Student: What is the target here? Its sequence is: MKKKYVINLGINLNSLTETFLEELVIKVNEFIRRSIVSKINLGRDLEVNTSITVELSNSLTCDVLVELISSKPIPIEYEVIIDNIIDDAFKLLEDMLLEVSSNDSGSKH

The starting binder is a nanobody, numbered sequentially along its chain: QVQLVESGGGLVQAGGSLRLSCAASGSIRRAYIIGWYRQAPGKQRELVAAIYGGGSINYADSVKGRFTLSRDNAKNTVYLQMNSLKPEDTAVYYCNVFGVRDYWGQGTQVTVSS

Predicted complex (target, then binder):
């Protein structure tokens, strides 16, 4: 499953550092993997691969790829579960963006 | 800064019960996953039970029907009620609060004798 986040927040993108963007990738990936382990029975037959890419230019985007690999048919409900997990990961990403924006010591809007 | 303090661990005979508590000493706003993990000697840390945003609770298959996770928002505390304990439940149990910021407790030992 592949999903893309495009920022829709009115924050200053110029203040985002490379270190912070790396932190976003790590947190999004950790959230997704923890959520999959909690909600999906992996057993011995199911392998999970995740790929997270954050890009910052005139906008910020986050691309998420989650691949399930199995020797058996994968239950259709797992696609819905993963879809919801990725949506929640994007909410976490937005909260990280809002938190780093609110830590600015200057005037607040 | 948040500290997590676990309590309620100990030695219990098989078939017995324990209640673990995890009290947070500060704000845990925007927590996305709150729950319990455990680690037995020589094994990897594994999920026991977690509360997700929206209030859904997930249990490891090995504890379903025996363990109950609950949260007291007024006390900023998470509980793990462990019933029908088995020797294979013997482990160090860790409280975890995962979100924008991550917090782990020091762990509490649970030992179940046969």
């Amino acid at each position: 499953m592949k999903k893309k986040y495009v920022i829709n927040l009115g924050i200053n993108l110029n203040s985002l550092t490379e270190t912070f963007l790396e932190e976003l990738v790590i947190k999004v990936n950790e959230f997704i993997r923890r959520s999959i382990v909690s909600k999906i029975n992996l057993g011995r037959d199911l392998e999970v691969n995740t790929s997270i890419t954050v890009e910052l230019s005139n906008s910020l985007t986050c691309d998420v790829l989650v691949e399930l690999i199995s020797s058996k048919p994968i239950p259709i409900e797992y696609e819905v579960i993963i879809d919801n997990i990725i949506d929640d990961a994007f909410k976490l990403l937005e909260d990280m963006l809002l938190e780093v924006s609110s830590n600015d010591s200057g005037s607040k809007h | 800064q948040v500290q997590l303090v676990e309590s309620g661990g100990g030695l219990v005979q098989a078939g017995g019960s324990l209640r673990l508590s995890c009290a947070a000493s500060g704000s845990i706003r925007r927590a996305y996953i709150i729950g319990w993990y455990r680690q037995a000697p020589g094994k990897q840390r594994e999920l026991v039970a977690a509360i997700y945003g929206g209030g859904s609770i997930n249990y490891a298959d090995s504890v379903k029907g025996r363990f109950t996770l609950s949260r007291d928002n007024a006390k900023n505390t998470v509980y793990l009620q462990m019933n029908s304990l088995k020797p294979e439940d013997t482990a160090v149990y860790y409280c975890n609060v995962f979100g924008v910021r991550d917090y782990w407790g020091q762990g509490t030992q649970v030992t179940v004798s046969s």

Tutor: It is a DUF3194 domain-containing protein from Thermoprotei. The site is a helical surface that includes target residues K27, E30, F31, R34, S35, S38 and K39, along with a stretch from D88 to N103. All the structures and binding outcomes we discuss are computer predictions, not measurements.

Student: Each round modifies the current lead, initially the starting nanobody. Would N58→D make a stronger or a weaker candidate?

Tutor: Weaker, the prediction suggests. Binder N58, in CDR2, rests against target S38, and aspartate does the same. The contacts don't explain the drop, though the new negative charge may be costly to bury. The replacement is dropped.

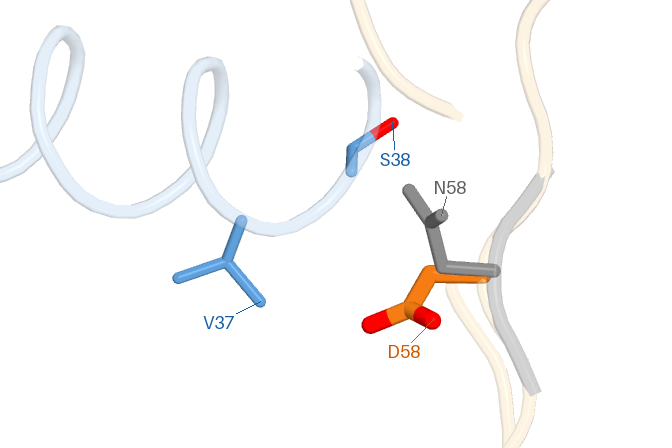
N58→D near target V37 and S38, with the old side chain gray, the new one orange and target residues blue. Each close-up shows one of several predicted models, with close polar atoms joined by dashes; the text goes by what most predictions agree on, which may be fewer bonds.

Student: Does Y52→K outperform the current lead?

Tutor: No, it is predicted to underperform badly. Binder Y52, also in CDR2, lies against target S35 and S38, while the lysine variant has no reliable pose. A positive charge may be unwelcome so near target R34 and K39. Tyrosine stays.

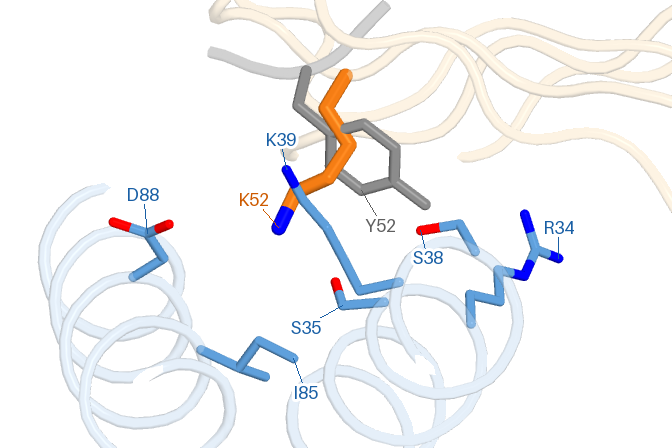
Y52→K with target R34, S35, S38 and K39.

Student: Suppose I'm deciding whether to order G99→R. Does it bind better or worse?

Tutor: Much worse, by prediction. Binder G99, in CDR3, hydrogen bonds to target K27 through its backbone. With arginine, the binder cannot be placed with confidence. The loop may have no room for a long side chain here, so we keep glycine.

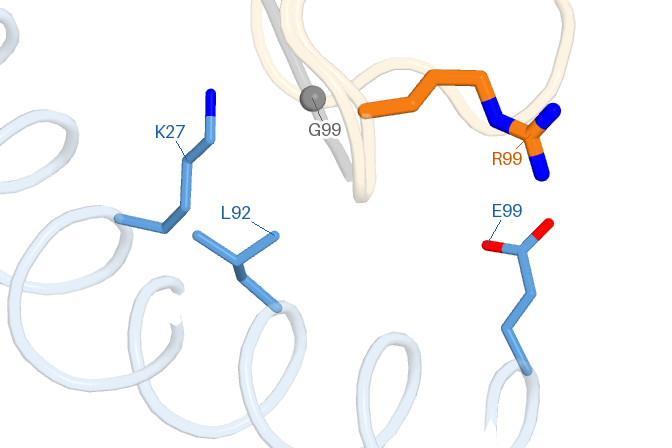
G99→R with target K27, L92 and E99.

Student: Is F98→H likely to make the binder stickier?

Tutor: No, it is expected to be far less sticky. In CDR3, binder F98 nestles among target K27, E30, F31 and R34, and the histidine variant yields no dependable pose. A smaller, more polar ring is probably a poor partner for target F31 and the aliphatic stems of those charged residues.

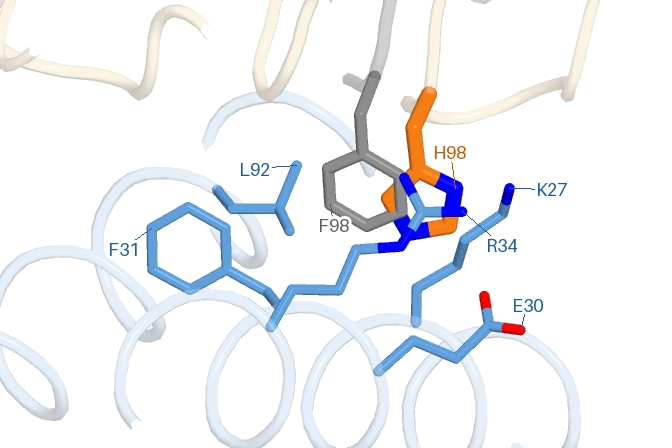
F98→H with target K27, E30, F31 and R34.

Student: Up, down or flat after F98→L/R101→H?

Tutor: Predicted binding goes down. Binder L98 still touches target F31 and R34 but no longer reaches K27 or E30. Further along CDR3, R101's salt bridge to target E99 becomes a hydrogen bond and packing from H101. Binder D102 gains a salt bridge to target R34, but binder G99 loses its bond to target K27, and binder V100 leaves target E99. Either replacement could be responsible, and neither is kept.

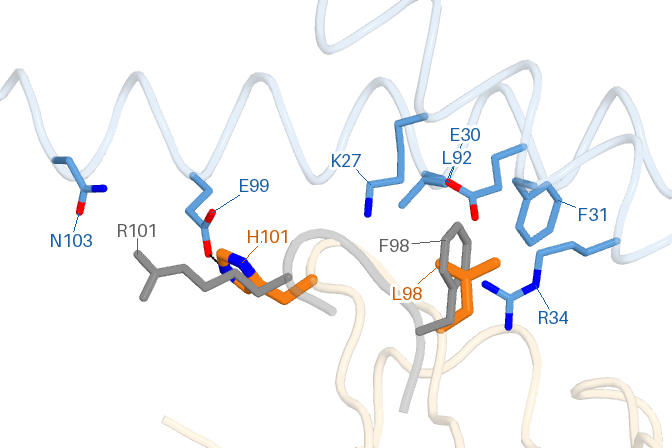
F98→L/R101→H with target K27, E30, F31, R34 and E99.

Student: Is binding gained or reduced with F98→D?

Tutor: Sharply reduced in the model, with no trustworthy pose. Aspartate might seem suited to target K27 and R34, but it gives up the ring that packs against them and brings negative charge near target E30. This position appears to need nonpolar surface. The starting design remains the lead.

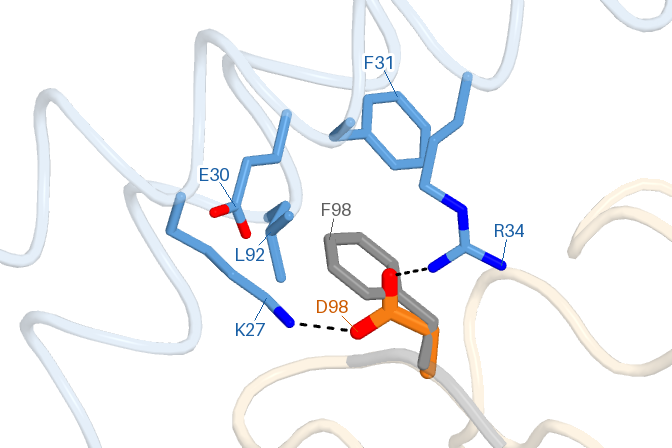
F98→D with target K27, E30, F31 and R34.

Student: Would Y52→T be a stronger or a weaker candidate?

Tutor: Stronger, it seems from the prediction. Where tyrosine leans on target S35 and S38, threonine packs against target K39 and hydrogen bonds to it. Binder V100 also gains a backbone hydrogen bond to target K27, and binder D102 a salt bridge to target R34. A neutral hydroxyl plausibly suits this basic neighborhood, though the changes in CDR3 may contribute. This becomes the current lead.

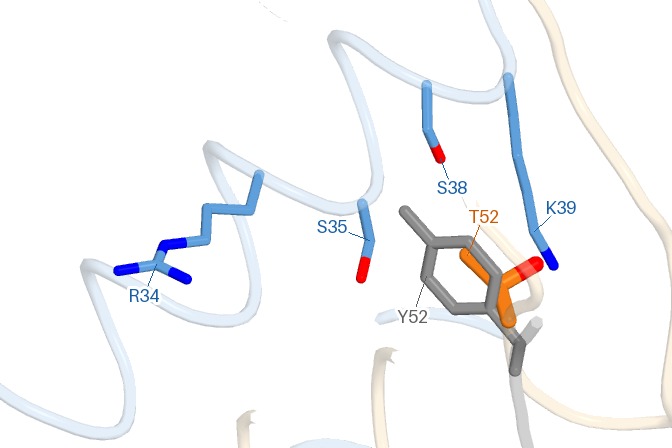
Y52→T with target R34, S35, S38 and K39.

Student: Does G99→F outperform that lead?

Tutor: No, its computed binding falls far short. Glycine's backbone bond to target K27 disappears, and the new ring only grazes target K27 and L92. Binder N58 picks up a hydrogen bond to the backbone of target S38, evidently too little to compensate. The added bulk seems to buy almost no packing.

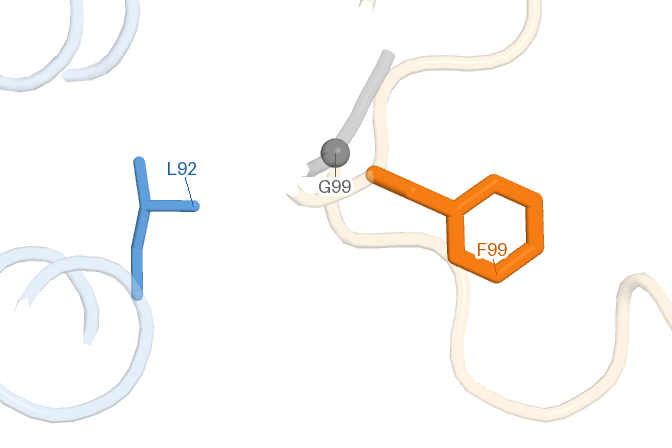
G99→F beside target L92.

Student: If I ordered T52→W/G53→A, should I expect better or worse binding?

Tutor: Better; predicted binding improves. Threonine's hydrogen bond to target K39 goes, but W52 spreads across target F31, S35, S38 and K39 and hydrogen bonds to S35. Binder G53 only brushes target K39 and D88, and A53 has no persistent contact. Elsewhere, the binder's framework Y37 gains a hydrogen bond to target R34, and its CDR2 residue S56 gains one to target K39. Tryptophan's broad ring is an appealing explanation, but alanine could be shaping the loop, so the credit belongs to the pair. Both are carried forward.

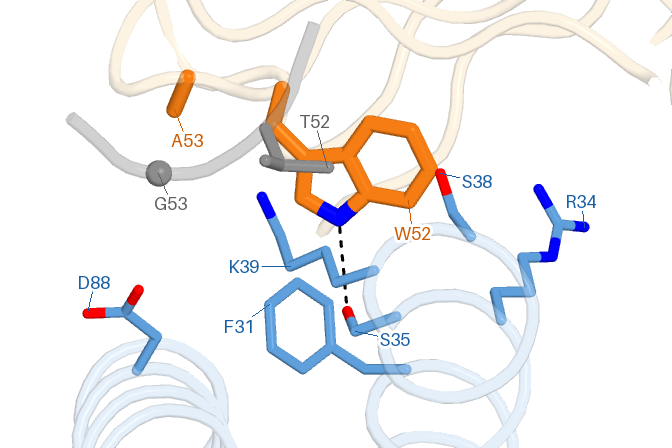
T52→W/G53→A with target F31, S35, S38, K39 and D88.

Student: Is N96→D/F98→Y likely to make it stickier?

Tutor: No, likely less sticky, according to the model. At the base of CDR3, binder N96's hydrogen bond to target R34 becomes a salt bridge from D96. Binder Y98 retains phenylalanine's packing and adds a hydrogen bond to the backbone of target K27. Binder D102 gains a salt bridge to K27, while binder V100 loses its backbone bond there. The contacts look richer, so they don't explain the decline. Burying extra polar groups may cost more than it returns, but we can't separate the replacements, and both are set aside.

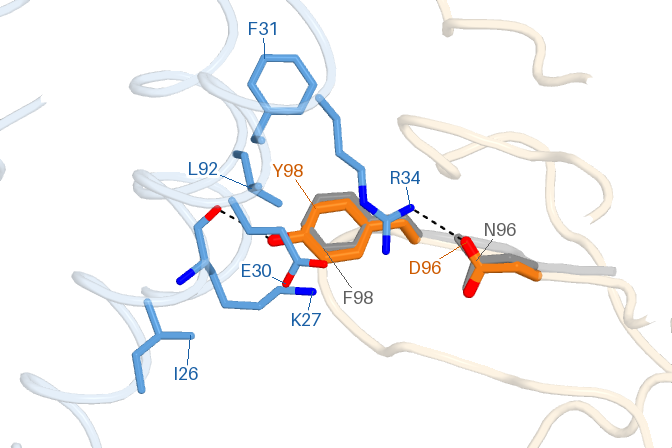
N96→D/F98→Y with target K27, E30, F31 and R34.

Student: Up, down or flat with G99→Q?

Tutor: Far down, as predicted binding goes. Glutamine keeps the backbone bond to target K27, but other links break: binder Y32 to the backbone of target L92, binder Y37 to target R34, and binder R101 to target E99. Such scattered losses suggest that the side chain disturbs how the binder sits.

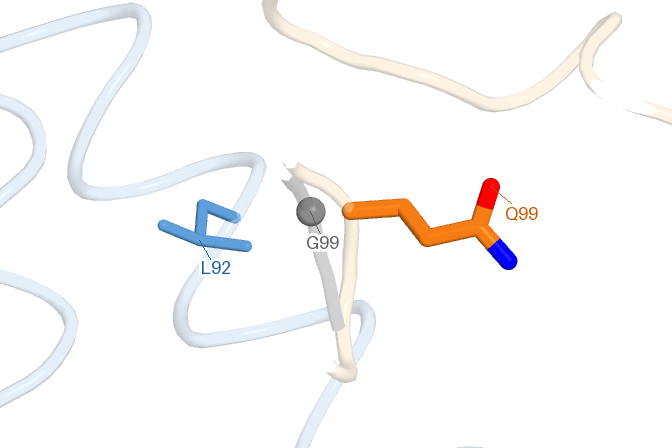
G99→Q beside target L92.

Student: Is binding gained or reduced with G99→W?

Tutor: Greatly reduced, the model says. The backbone bond to target K27 survives and nothing else notably changes, so the contacts offer no explanation. With arginine, phenylalanine and glutamine also faring poorly, I infer that the loop needs glycine's tiny size or its backbone freedom.

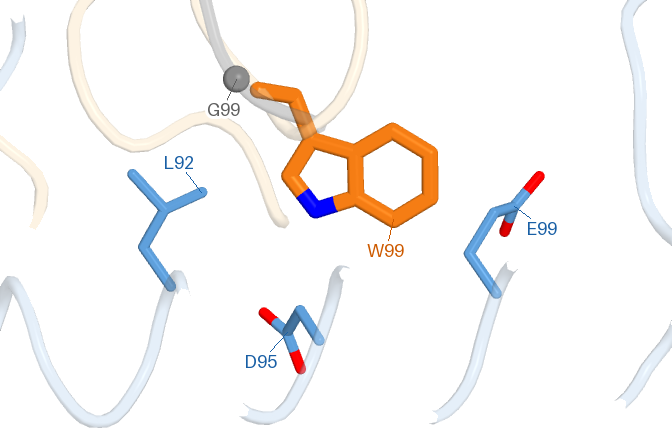
G99→W with target L92, D95 and E99.

Student: Would Y32→D be a stronger or a weaker candidate?

Tutor: Much weaker, it seems from the prediction. Binder Y32, in CDR1, packs against target F31 and L92 and hydrogen bonds to target D95 and the backbones of K91 and L92. Aspartate holds no lasting contact, perhaps being too short and repelled by D95. Binder R29 and R30 form new salt bridges with target E99 and E94 respectively, and R29 touches target D95. However, binder I33 leaves target R34, binder W52 leaves target F31, and binder V100 loses its bond to target K27. Tyrosine stays.

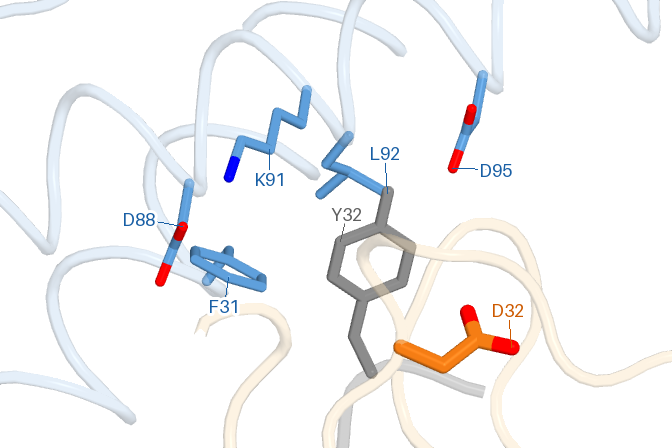
Y32→D with target F31, K91, L92 and D95.

Student: Does Y32→L outperform the current lead?

Tutor: No, it underperforms by a wide predicted margin. Leucine preserves the packing on target F31 and L92 but cannot make tyrosine's side-chain hydrogen bonds, and binder Y37 also loses its bond to target R34. Nonpolar contact alone appears insufficient here.

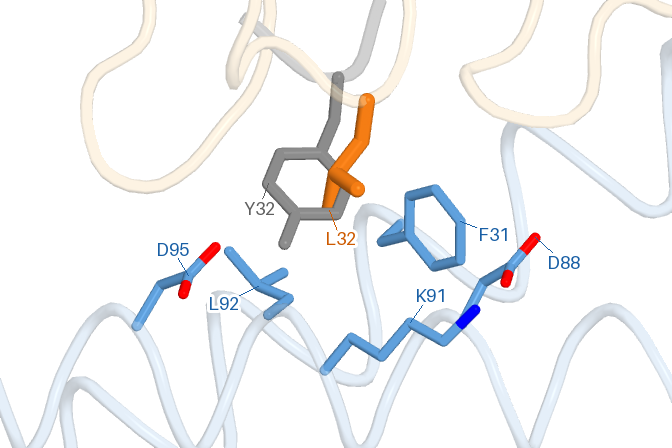
Y32→L with target F31, K91, L92 and D95.

Student: What about ordering F98→H on the lead that carries W52 and A53: better or worse?

Tutor: Far worse; predicted binding drops here too. This time there is a pose to inspect. Histidine touches target E30, F31 and R34 but lacks phenylalanine's contact with K27. Binder D102 gains a salt bridge to target K27, while binder Y37 loses its bond to target R34. The altered CDR2 apparently cannot make up for a smaller, more polar ring at 98.

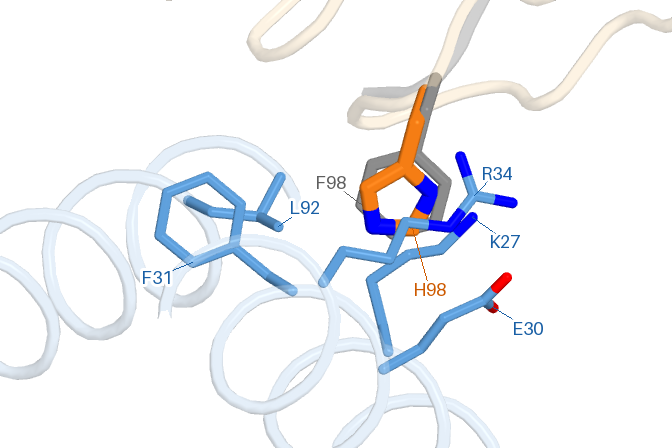
F98→H with target K27, E30, F31 and R34.

Student: Is Y32→H likely to make the binder stickier?

Tutor: Yes, it is predicted to be stickier. Histidine gives up tyrosine's hydrogen bonds to the target backbone, but keeps the one to target D95, still packs on F31 and L92, and adds packing on K91. Those backbone bonds therefore seem dispensable. A ring that both packs and bonds to D95 would explain why tyrosine and histidine fare better than leucine or aspartate, although histidine's edge over tyrosine is less clear. The replacement is kept.

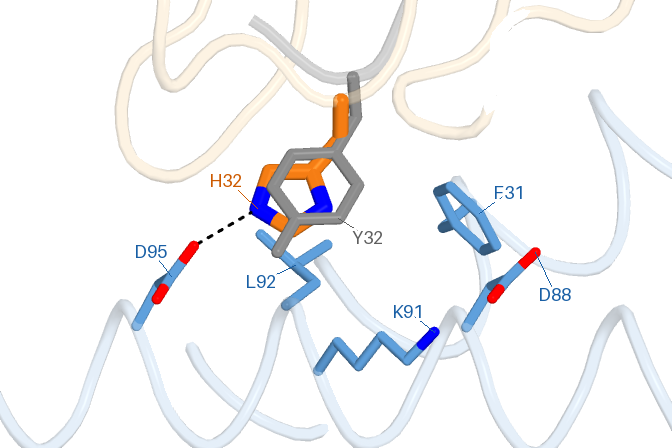
Y32→H with target F31, K91, L92 and D95.

Student: Which design comes out best overall?

Tutor: The one carrying Y32→H/Y52→W/G53→A, with far better predicted binding than the start and a confidently modelled interface. Its sequence is: QVQLVESGGGLVQAGGSLRLSCAASGSIRRAHIIGWYRQAPGKQRELVAAIWAGGSINYADSVKGRFTLSRDNAKNTVYLQMNSLKPEDTAVYYCNVFGVRDYWGQGTQVTVSS

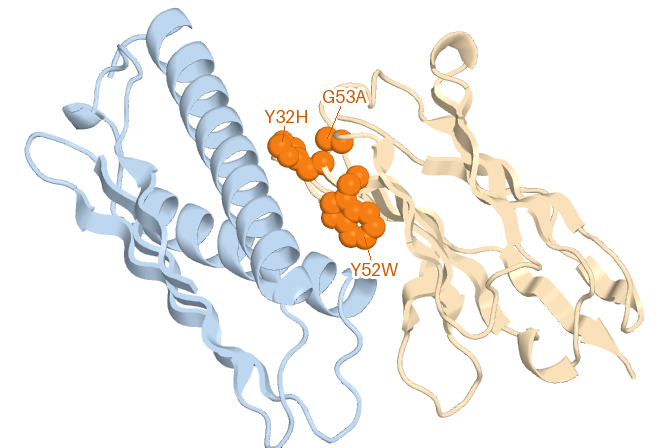
The final complex, with the target pale blue, the binder pale orange and the side chains that differ from the start as orange spheres.

Student: So what does this target want from a binder?

Tutor: The predictions favor a cluster of packing side chains around target F31, supplied by binder H32, I33, W52 and F98. Position 32 seems to need a ring that can hydrogen bond to target D95, and 98 does best as phenylalanine. Position 52 favors an uncharged side chain able to hydrogen bond, with tryptophan alongside A53 the best combination tried. Glycine is preferred at 99.

Around that core, binder Y37 and N96 hydrogen bond to target R34, and binder S56 and N58 to target K39. Binder V100 packs on target D95, M96 and E99, while binder R101 and D102 form salt bridges with target E99 and R34 respectively. Most of these supporting positions are not varied alone, so their individual importance is uncertain.

The predictions argue against bulky side chains at binder position 99, lysine at 52, aspartate at 32, 58 or 98, leucine at 32 and histidine at 98. They also caution against trusting extra polar contacts alone, since several variants gain a salt bridge and still lose predicted binding.